Client: The target is the ribbon-helix-helix antitoxin protein of a Eubacteriales toxin-antitoxin system: MLSKNVFIDGIERLVLEYKDKGFDMTKEKAEQWYSFMKNMSESEFNRKIDNCLMTCRRSPTMADVLDIKDNPNETQRPQIPYI

The starting binder is a nanobody: QVQLQESGGGLVQAGGSLRLSCAASGNVSSIRFVGWYRQAPGKERELVASITKLGAINYADSVKGRFTISRDNAKNTVYLQMNSLKPEDTAVYYCAASDGPPFLLINGRASYMDYWGQGTQVTVSS

Structure prediction before any mutation:
């Protein structure tokens, strides 16, 4: 499972870039994000944070961080595991 | 287990400068937030300046533009450069650190800090 220290460090990278753009991370929101990200490797998680920082021009959603990009010609679906 | 040691306090005339140092030892890689707090006689301890692991900096309004926090990661040391000192800056200055998530720290409240130094006296004479 993704270590909480690696997760916290990644979230702090987002806060550093996006706090002035409205990014707000609460305890409850962080717990929810972790529940969806906990099965990633450290390298995959850090890559997703890197990609978000390089591409997202405003406060990211969880979907932006997960890099769930819909093709304009395809039906959008959630990539969120439910359990 | 993190130990913090402050140095650089003393007596200085108004308008003068001092530089405080906070040297960290032990499990320093766990530290996510370092702050300088001060407590004047008869007052509550207040956050003066802080720096996160990633370099985000915050200052109390009363010191903004006069104090500068900085960090030397090779020495595991955080500094507080205090310029244009006023008698109102007279206090015991404490270094404090947390290994918890900085985004959960509310207003730099002292109760959220995990580690404390012993404090160093700063006295500004008129």
């Amino acid at each position: 499972m993704l270590s909480k220290n690696v997760f916290i460090d990644g979230i702090e990278r987002l806060v550093l870039e996006y706090k002035d753009k409205g990014f707000d991370m609460t305890k409850e929101k962080a717990e929810q994000w972790y529940s969806f990200m906990k099965n990633m490797s450290e390298s995959e998680f850090n890559r997703k944070i890197d990609n978000c920082l390089m591409t997202c021009r405003r406060s990211p959603t969880m979907a932006d961080v997960l890099d769930i990009k819909d093709n304009p010609n395809e039906t959008q679906r959630p990539q969120i595991p439910y359990i | 287990q993190v130990q913090l040691q402050e140095s650089g306090g003393g007596l200085v005339q108004a308008g003068g400068s001092l530089r405080l140092s906070c040297a960290a030892s032990g499990n320093v890689s766990s530290i996510r937030f370092v702050g300088w707090y001060r407590q004047a006689p008869g007052k509550e301890r207040e956050l003066v300046a802080s720096i996160t692991k990633l370099g985000a900096i915050n200052y109390a309004d009363s010191v903004k533009g006069r104090f500068t926090i900085s960090r030397d990661n090779a020495k595991n040391t955080v500094y507080l450069q205090m310029n244009s000192l006023k008698p109102e800056d007279t206090a015991v200055y404490y270094c404090a650190a947390s290994d918890g998530p900085p985004f959960l720290l509310i207003n730099g409240r002292a109760s959220y800090m995990d580690y404390w130094g012993q404090g160093t006296q700063v006295t500004v004479s008129s």

Where do they meet?

Consultant: On a mostly helical patch of the target, from Asn5 to Ala30, which all three of the nanobody's CDR loops reach. Numbering is sequential along each chain, with no antibody scheme. Every structure and binding effect here comes from computation rather than measurement.

Client: The first step puts isoleucine in place of the binder's Leu54 and serine in place of Pro102. Both old residues touch the target's Glu12, and Leu54 also meets Arg13. How would you characterise the outcome?

Consultant: Improved predicted binding, so this becomes the parent, the design that further mutations build on. Ile54 additionally reaches the target's Leu16, Ser102 makes a backbone hydrogen bond with Glu12, and the binder's Lys53, Phe103 and Leu104 pack more extensively. Either mutation could be responsible.

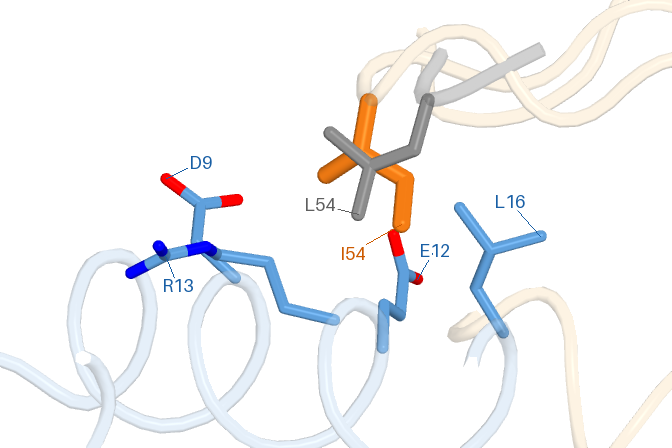
Isoleucine (orange) in place of Leu54 (gray), with the target's Asp9, Glu12, Arg13 and Leu16 (blue). Here and below, any dashes link polar atoms that lie close in one sampled model; the description keeps to bonds found in a majority of the models.

Client: Pro101 in CDR3 rests against the target's Ile8. Is binding lost with alanine in its place?

Consultant: Yes, predicted binding declines, and the parent stays. Alanine only grazes Ile8 and Glu12. Proline's ring probably both covers the hydrophobic Ile8 and steadies the loop.

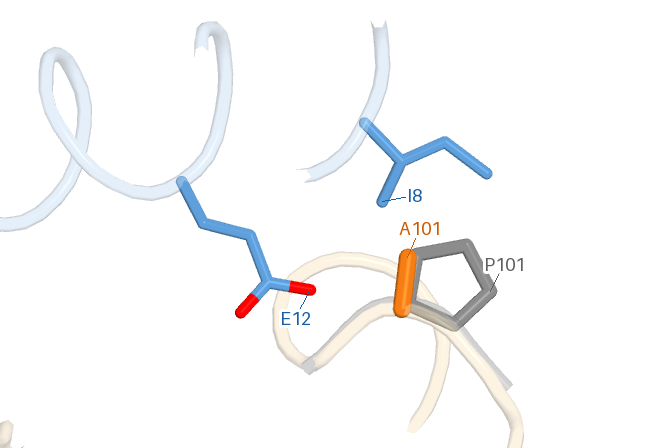
Alanine in place of Pro101, with the target's Ile8 and Glu12.

Client: Does isoleucine in place of Pro101, at that same Ile8 contact, reduce binding?

Consultant: Yes, predicted binding falls sharply, and no reliable pose emerges. A bigger hydrophobic group is no substitute, which suggests that proline's shape or backbone constraint matters.

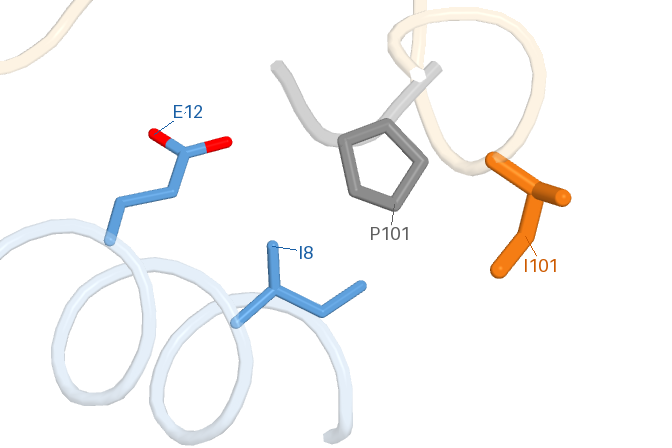
Isoleucine in place of Pro101, overlaid on the parent's pose, with the target's Ile8 and Glu12.

Client: Take glycine in place of Ala56, which touches the target's Leu16, and lysine in place of Arg109, which has no steady contact. Tell me what they do to affinity.

Consultant: They raise it in the prediction, and both carry forward. Gly56 hardly reaches Leu16 and Lys109 makes no lasting contact, so the contacts don't explain the gain.

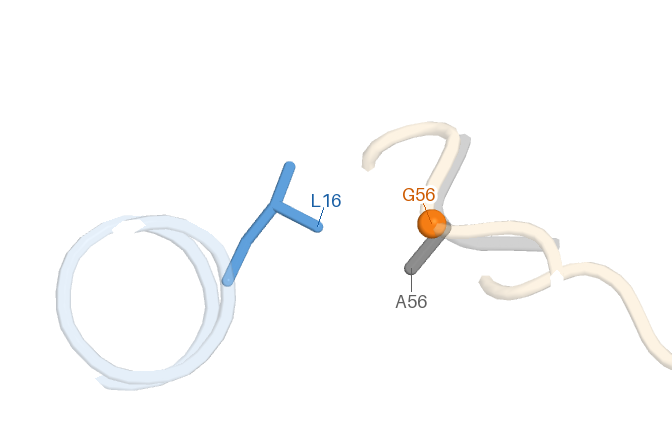
Glycine in place of Ala56, with the target's Leu16.

Client: Ile54 lies against the target's Glu12, Arg13 and Leu16. Weaker or stronger with leucine in its place?

Consultant: Predicted weaker, so isoleucine stays. Leucine keeps Glu12 and Arg13 but misses Leu16. Branching nearer the backbone seems to fit this stretch of helix better.

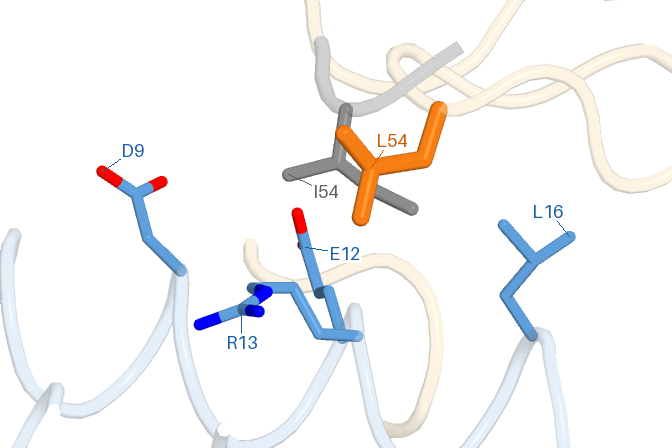
Leucine in place of Ile54, with the target's Asp9, Glu12, Arg13 and Leu16.

Client: The binder's Arg32 hydrogen-bonds to Asn5, lies against Ile8 and forms salt bridges with Asp9 and Glu12. Its Leu104 touches Thr26 and Lys27. Characterise valine in place of Arg32 with proline in place of Leu104.

Consultant: Severely impaired predicted binding, with no dependable pose. Valine cannot pair with those acidic residues, and proline may distort CDR3, but their effects can't be separated. Neither is kept.

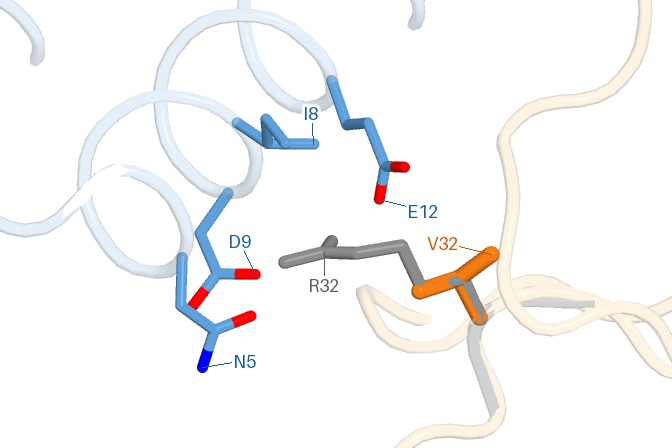
Valine in place of Arg32, overlaid on the parent's pose, with the target's Asn5, Ile8, Asp9 and Glu12.

Client: Val28 in CDR1 has no steady target contact. Is binding lost with isoleucine in its place?

Consultant: No, it's predicted to be roughly preserved. Isoleucine also stays clear of the target, so its extra carbon likely has little to do. The parent keeps valine.

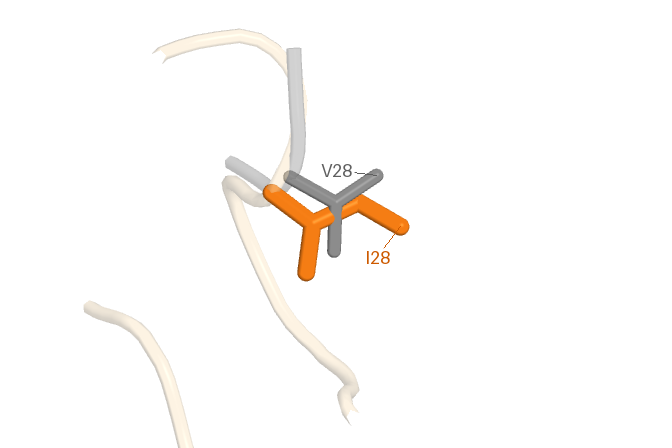
Isoleucine in place of Val28, with no target residue near enough to draw.

Client: Pro101 touches the target's Ile8, while Phe103 sits among Ile11, Glu12, Val15, Met25 and Ala30. Does glycine in place of Pro101, with isoleucine in place of Phe103, reduce binding?

Consultant: Yes, greatly in the prediction, leaving no trustworthy pose. Glycine may loosen the loop and isoleucine may underfill a largely hydrophobic pocket, though this step can't apportion the loss. The parent stands.

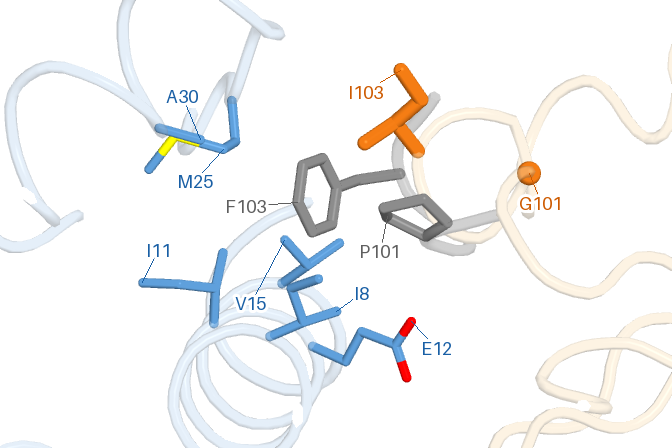
Isoleucine in place of Phe103 and glycine in place of Pro101, overlaid on the parent's pose, with the target's Ile8, Ile11, Glu12, Val15, Met25 and Ala30.

Client: Asn107 in CDR3 has no consistent contact. What does aspartate in its place do to affinity?

Consultant: It leaves predicted affinity about unchanged, and asparagine stays. Although the target's Lys19 is nearby, the new negative charge finds no steady partner.

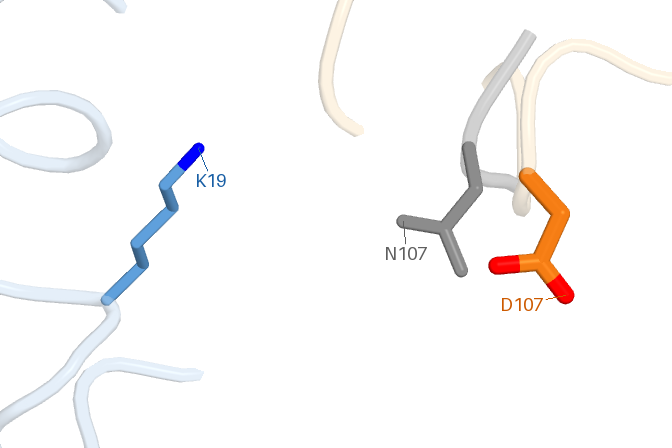
Aspartate in place of Asn107, with the target's Lys19.

Client: Weaker or stronger with just leucine in place of Phe103, in that pocket between the target's Ile11, Val15, Met25 and Ala30?

Consultant: Predicted far weaker, with no convincing pose, so phenylalanine stays. Hydrophobicity alone seems insufficient; the pocket probably needs the ring's size and flat shape.

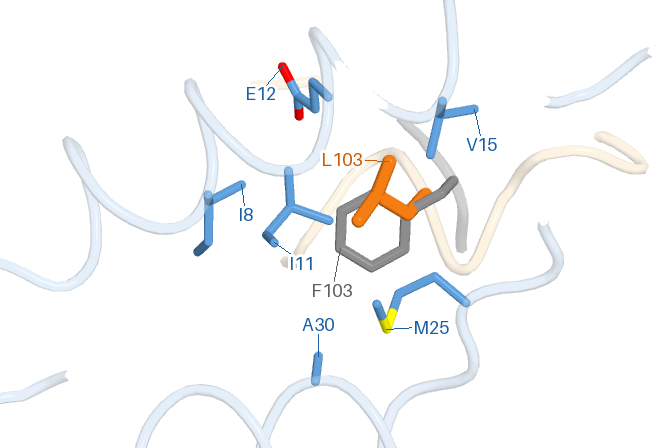
Leucine in place of Phe103, with the target's Ile8, Ile11, Glu12, Val15, Met25 and Ala30.

Client: Leu104 rests on the target's Thr26 and Lys27. How would you characterise tyrosine in its place?

Consultant: Heavily impaired binding in the model, so it is dropped. Tyrosine keeps Lys27 but loses Thr26. That seems too little to explain so large a fall; the bulky ring may also fit this edge poorly.

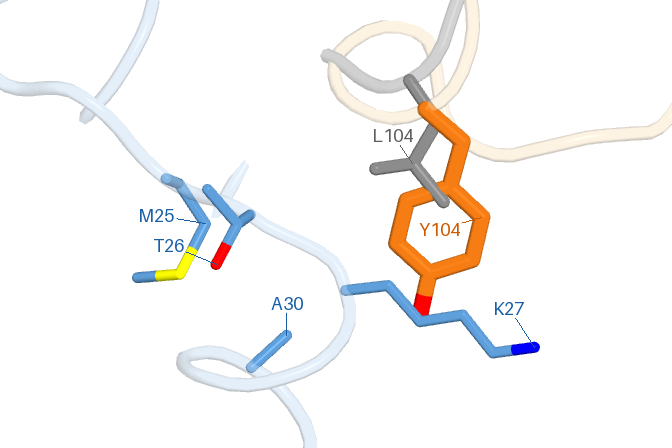
Tyrosine in place of Leu104, with the target's Met25, Thr26, Lys27 and Ala30.

Client: Gly100 in CDR3 makes no steady contact. Is binding lost with lysine in its place?

Consultant: No, the prediction shows a gain, and this is the new parent. Lys100 has no lasting contact either, while the binder's Ile54 picks up Asp9 and its Leu104 lets go of Thr26. The effect may be indirect, through loop shape or attraction to the acidic patch.

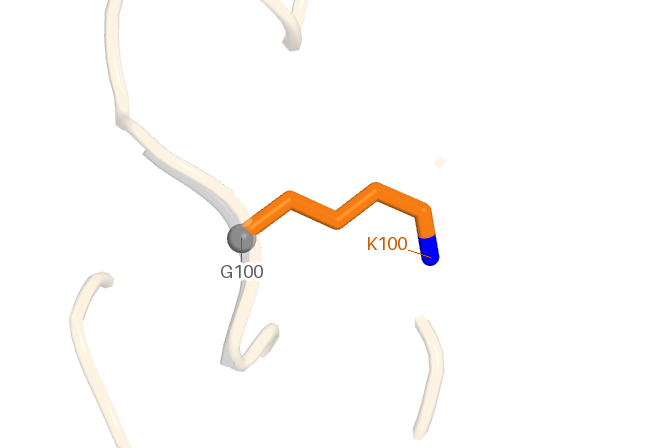
Lysine in place of Gly100, with no target residue near enough to draw.

Client: Lys53 packs against the target's Asp9 and forms a salt bridge with it, and Ser102 has its backbone hydrogen bond with Glu12. Does histidine in place of Lys53, with asparagine in place of Ser102, reduce binding?

Consultant: Yes, by a large predicted margin, and neither is kept. Asn102 retains the hydrogen bond and packs against Glu12, but His53 scarcely reaches Asp9, and Ile54 loses Leu16. The missing salt bridge is a plausible cause, as histidine is shorter and mostly uncharged, but asparagine may contribute.

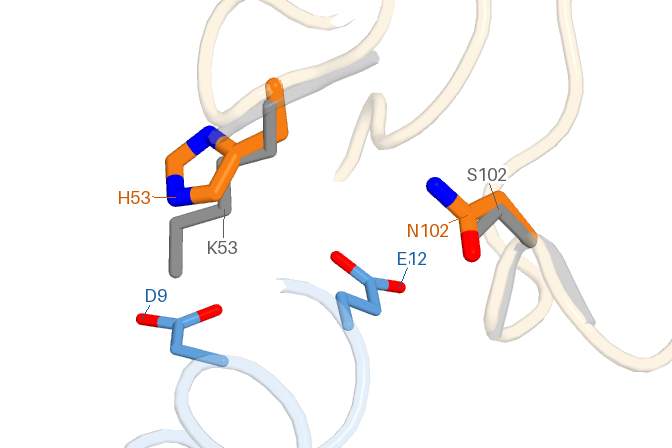
Histidine in place of Lys53 and asparagine in place of Ser102, with the target's Asp9 and Glu12.

Client: Ile54 now spans the target's Asp9, Glu12, Arg13 and Leu16. Tell me what leucine in its place does to affinity in this parent.

Consultant: It lowers predicted affinity again. Leucine holds only Glu12 and Arg13, and the binder's Lys53 packs less against Asp9. Isoleucine stays, apparently for its broader coverage.

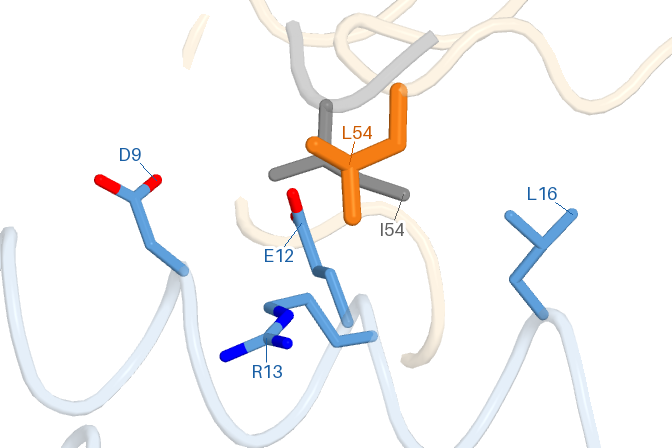
Leucine in place of Ile54, with the target's Asp9, Glu12, Arg13 and Leu16.

Client: Ile106 in CDR3 has no stable contact. Weaker or stronger with proline in its place?

Consultant: Neither; predicted binding is about level, and the parent stays. Pro106 also remains off the target. Contacts made by binder residues 101 to 103 shift around Glu12 and Thr26, apparently to little net effect.

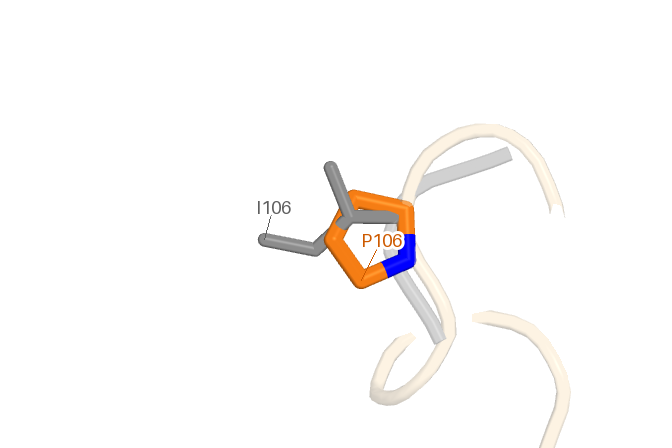
Proline in place of Ile106, with no target residue near enough to draw.

Client: Characterise leucine in place of both Ile54, which covers Asp9, Glu12, Arg13 and Leu16, and Pro101, which touches Ile8.

Consultant: Greatly impaired predicted binding, without a credible pose. Leucine at 54 costs less on its own, which suggests that losing the proline adds to the damage.

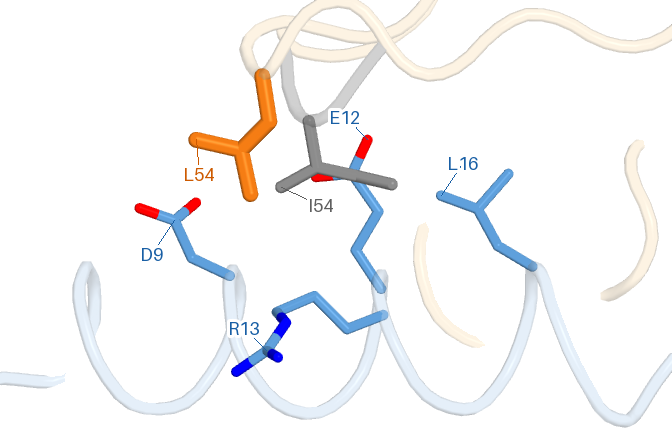
Leucine in place of Ile54, with the target's Asp9, Glu12, Arg13 and Leu16.

Client: Which design is best overall?

Consultant: The one carrying Ile54, Gly56, Lys100, Ser102 and Lys109: QVQLQESGGGLVQAGGSLRLSCAASGNVSSIRFVGWYRQAPGKERELVASITKIGGINYADSVKGRFTISRDNAKNTVYLQMNSLKPEDTAVYYCAASDKPSFLLINGKASYMDYWGQGTQVTVSS

It is predicted to bind far better than the start, with moderate confidence in the interface. Its model also shows Asn107 hydrogen-bonding to the target's Lys19.

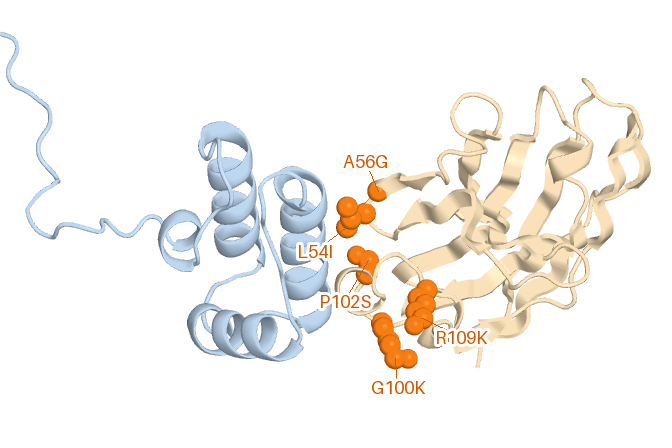
The final complex, with the target pale blue, the binder pale orange and the side chains that differ from the start as orange spheres.

Client: What does this target want from a binder?

Consultant: The predictions favor phenylalanine at 103 in the hydrophobic pocket, proline at 101 against Ile8, isoleucine at 54 reaching Leu16, and leucine at 104 beside Lys27. They also favor long, positive side chains at 32 and 53 facing the acidic Asp9 and Glu12 patch, and serine at 102, though those positions change only in paired mutations. Lysine at 100 helps without a steady contact. Avoid smaller aliphatic residues at 103, replacing Pro101, leucine at 54 and tyrosine at 104.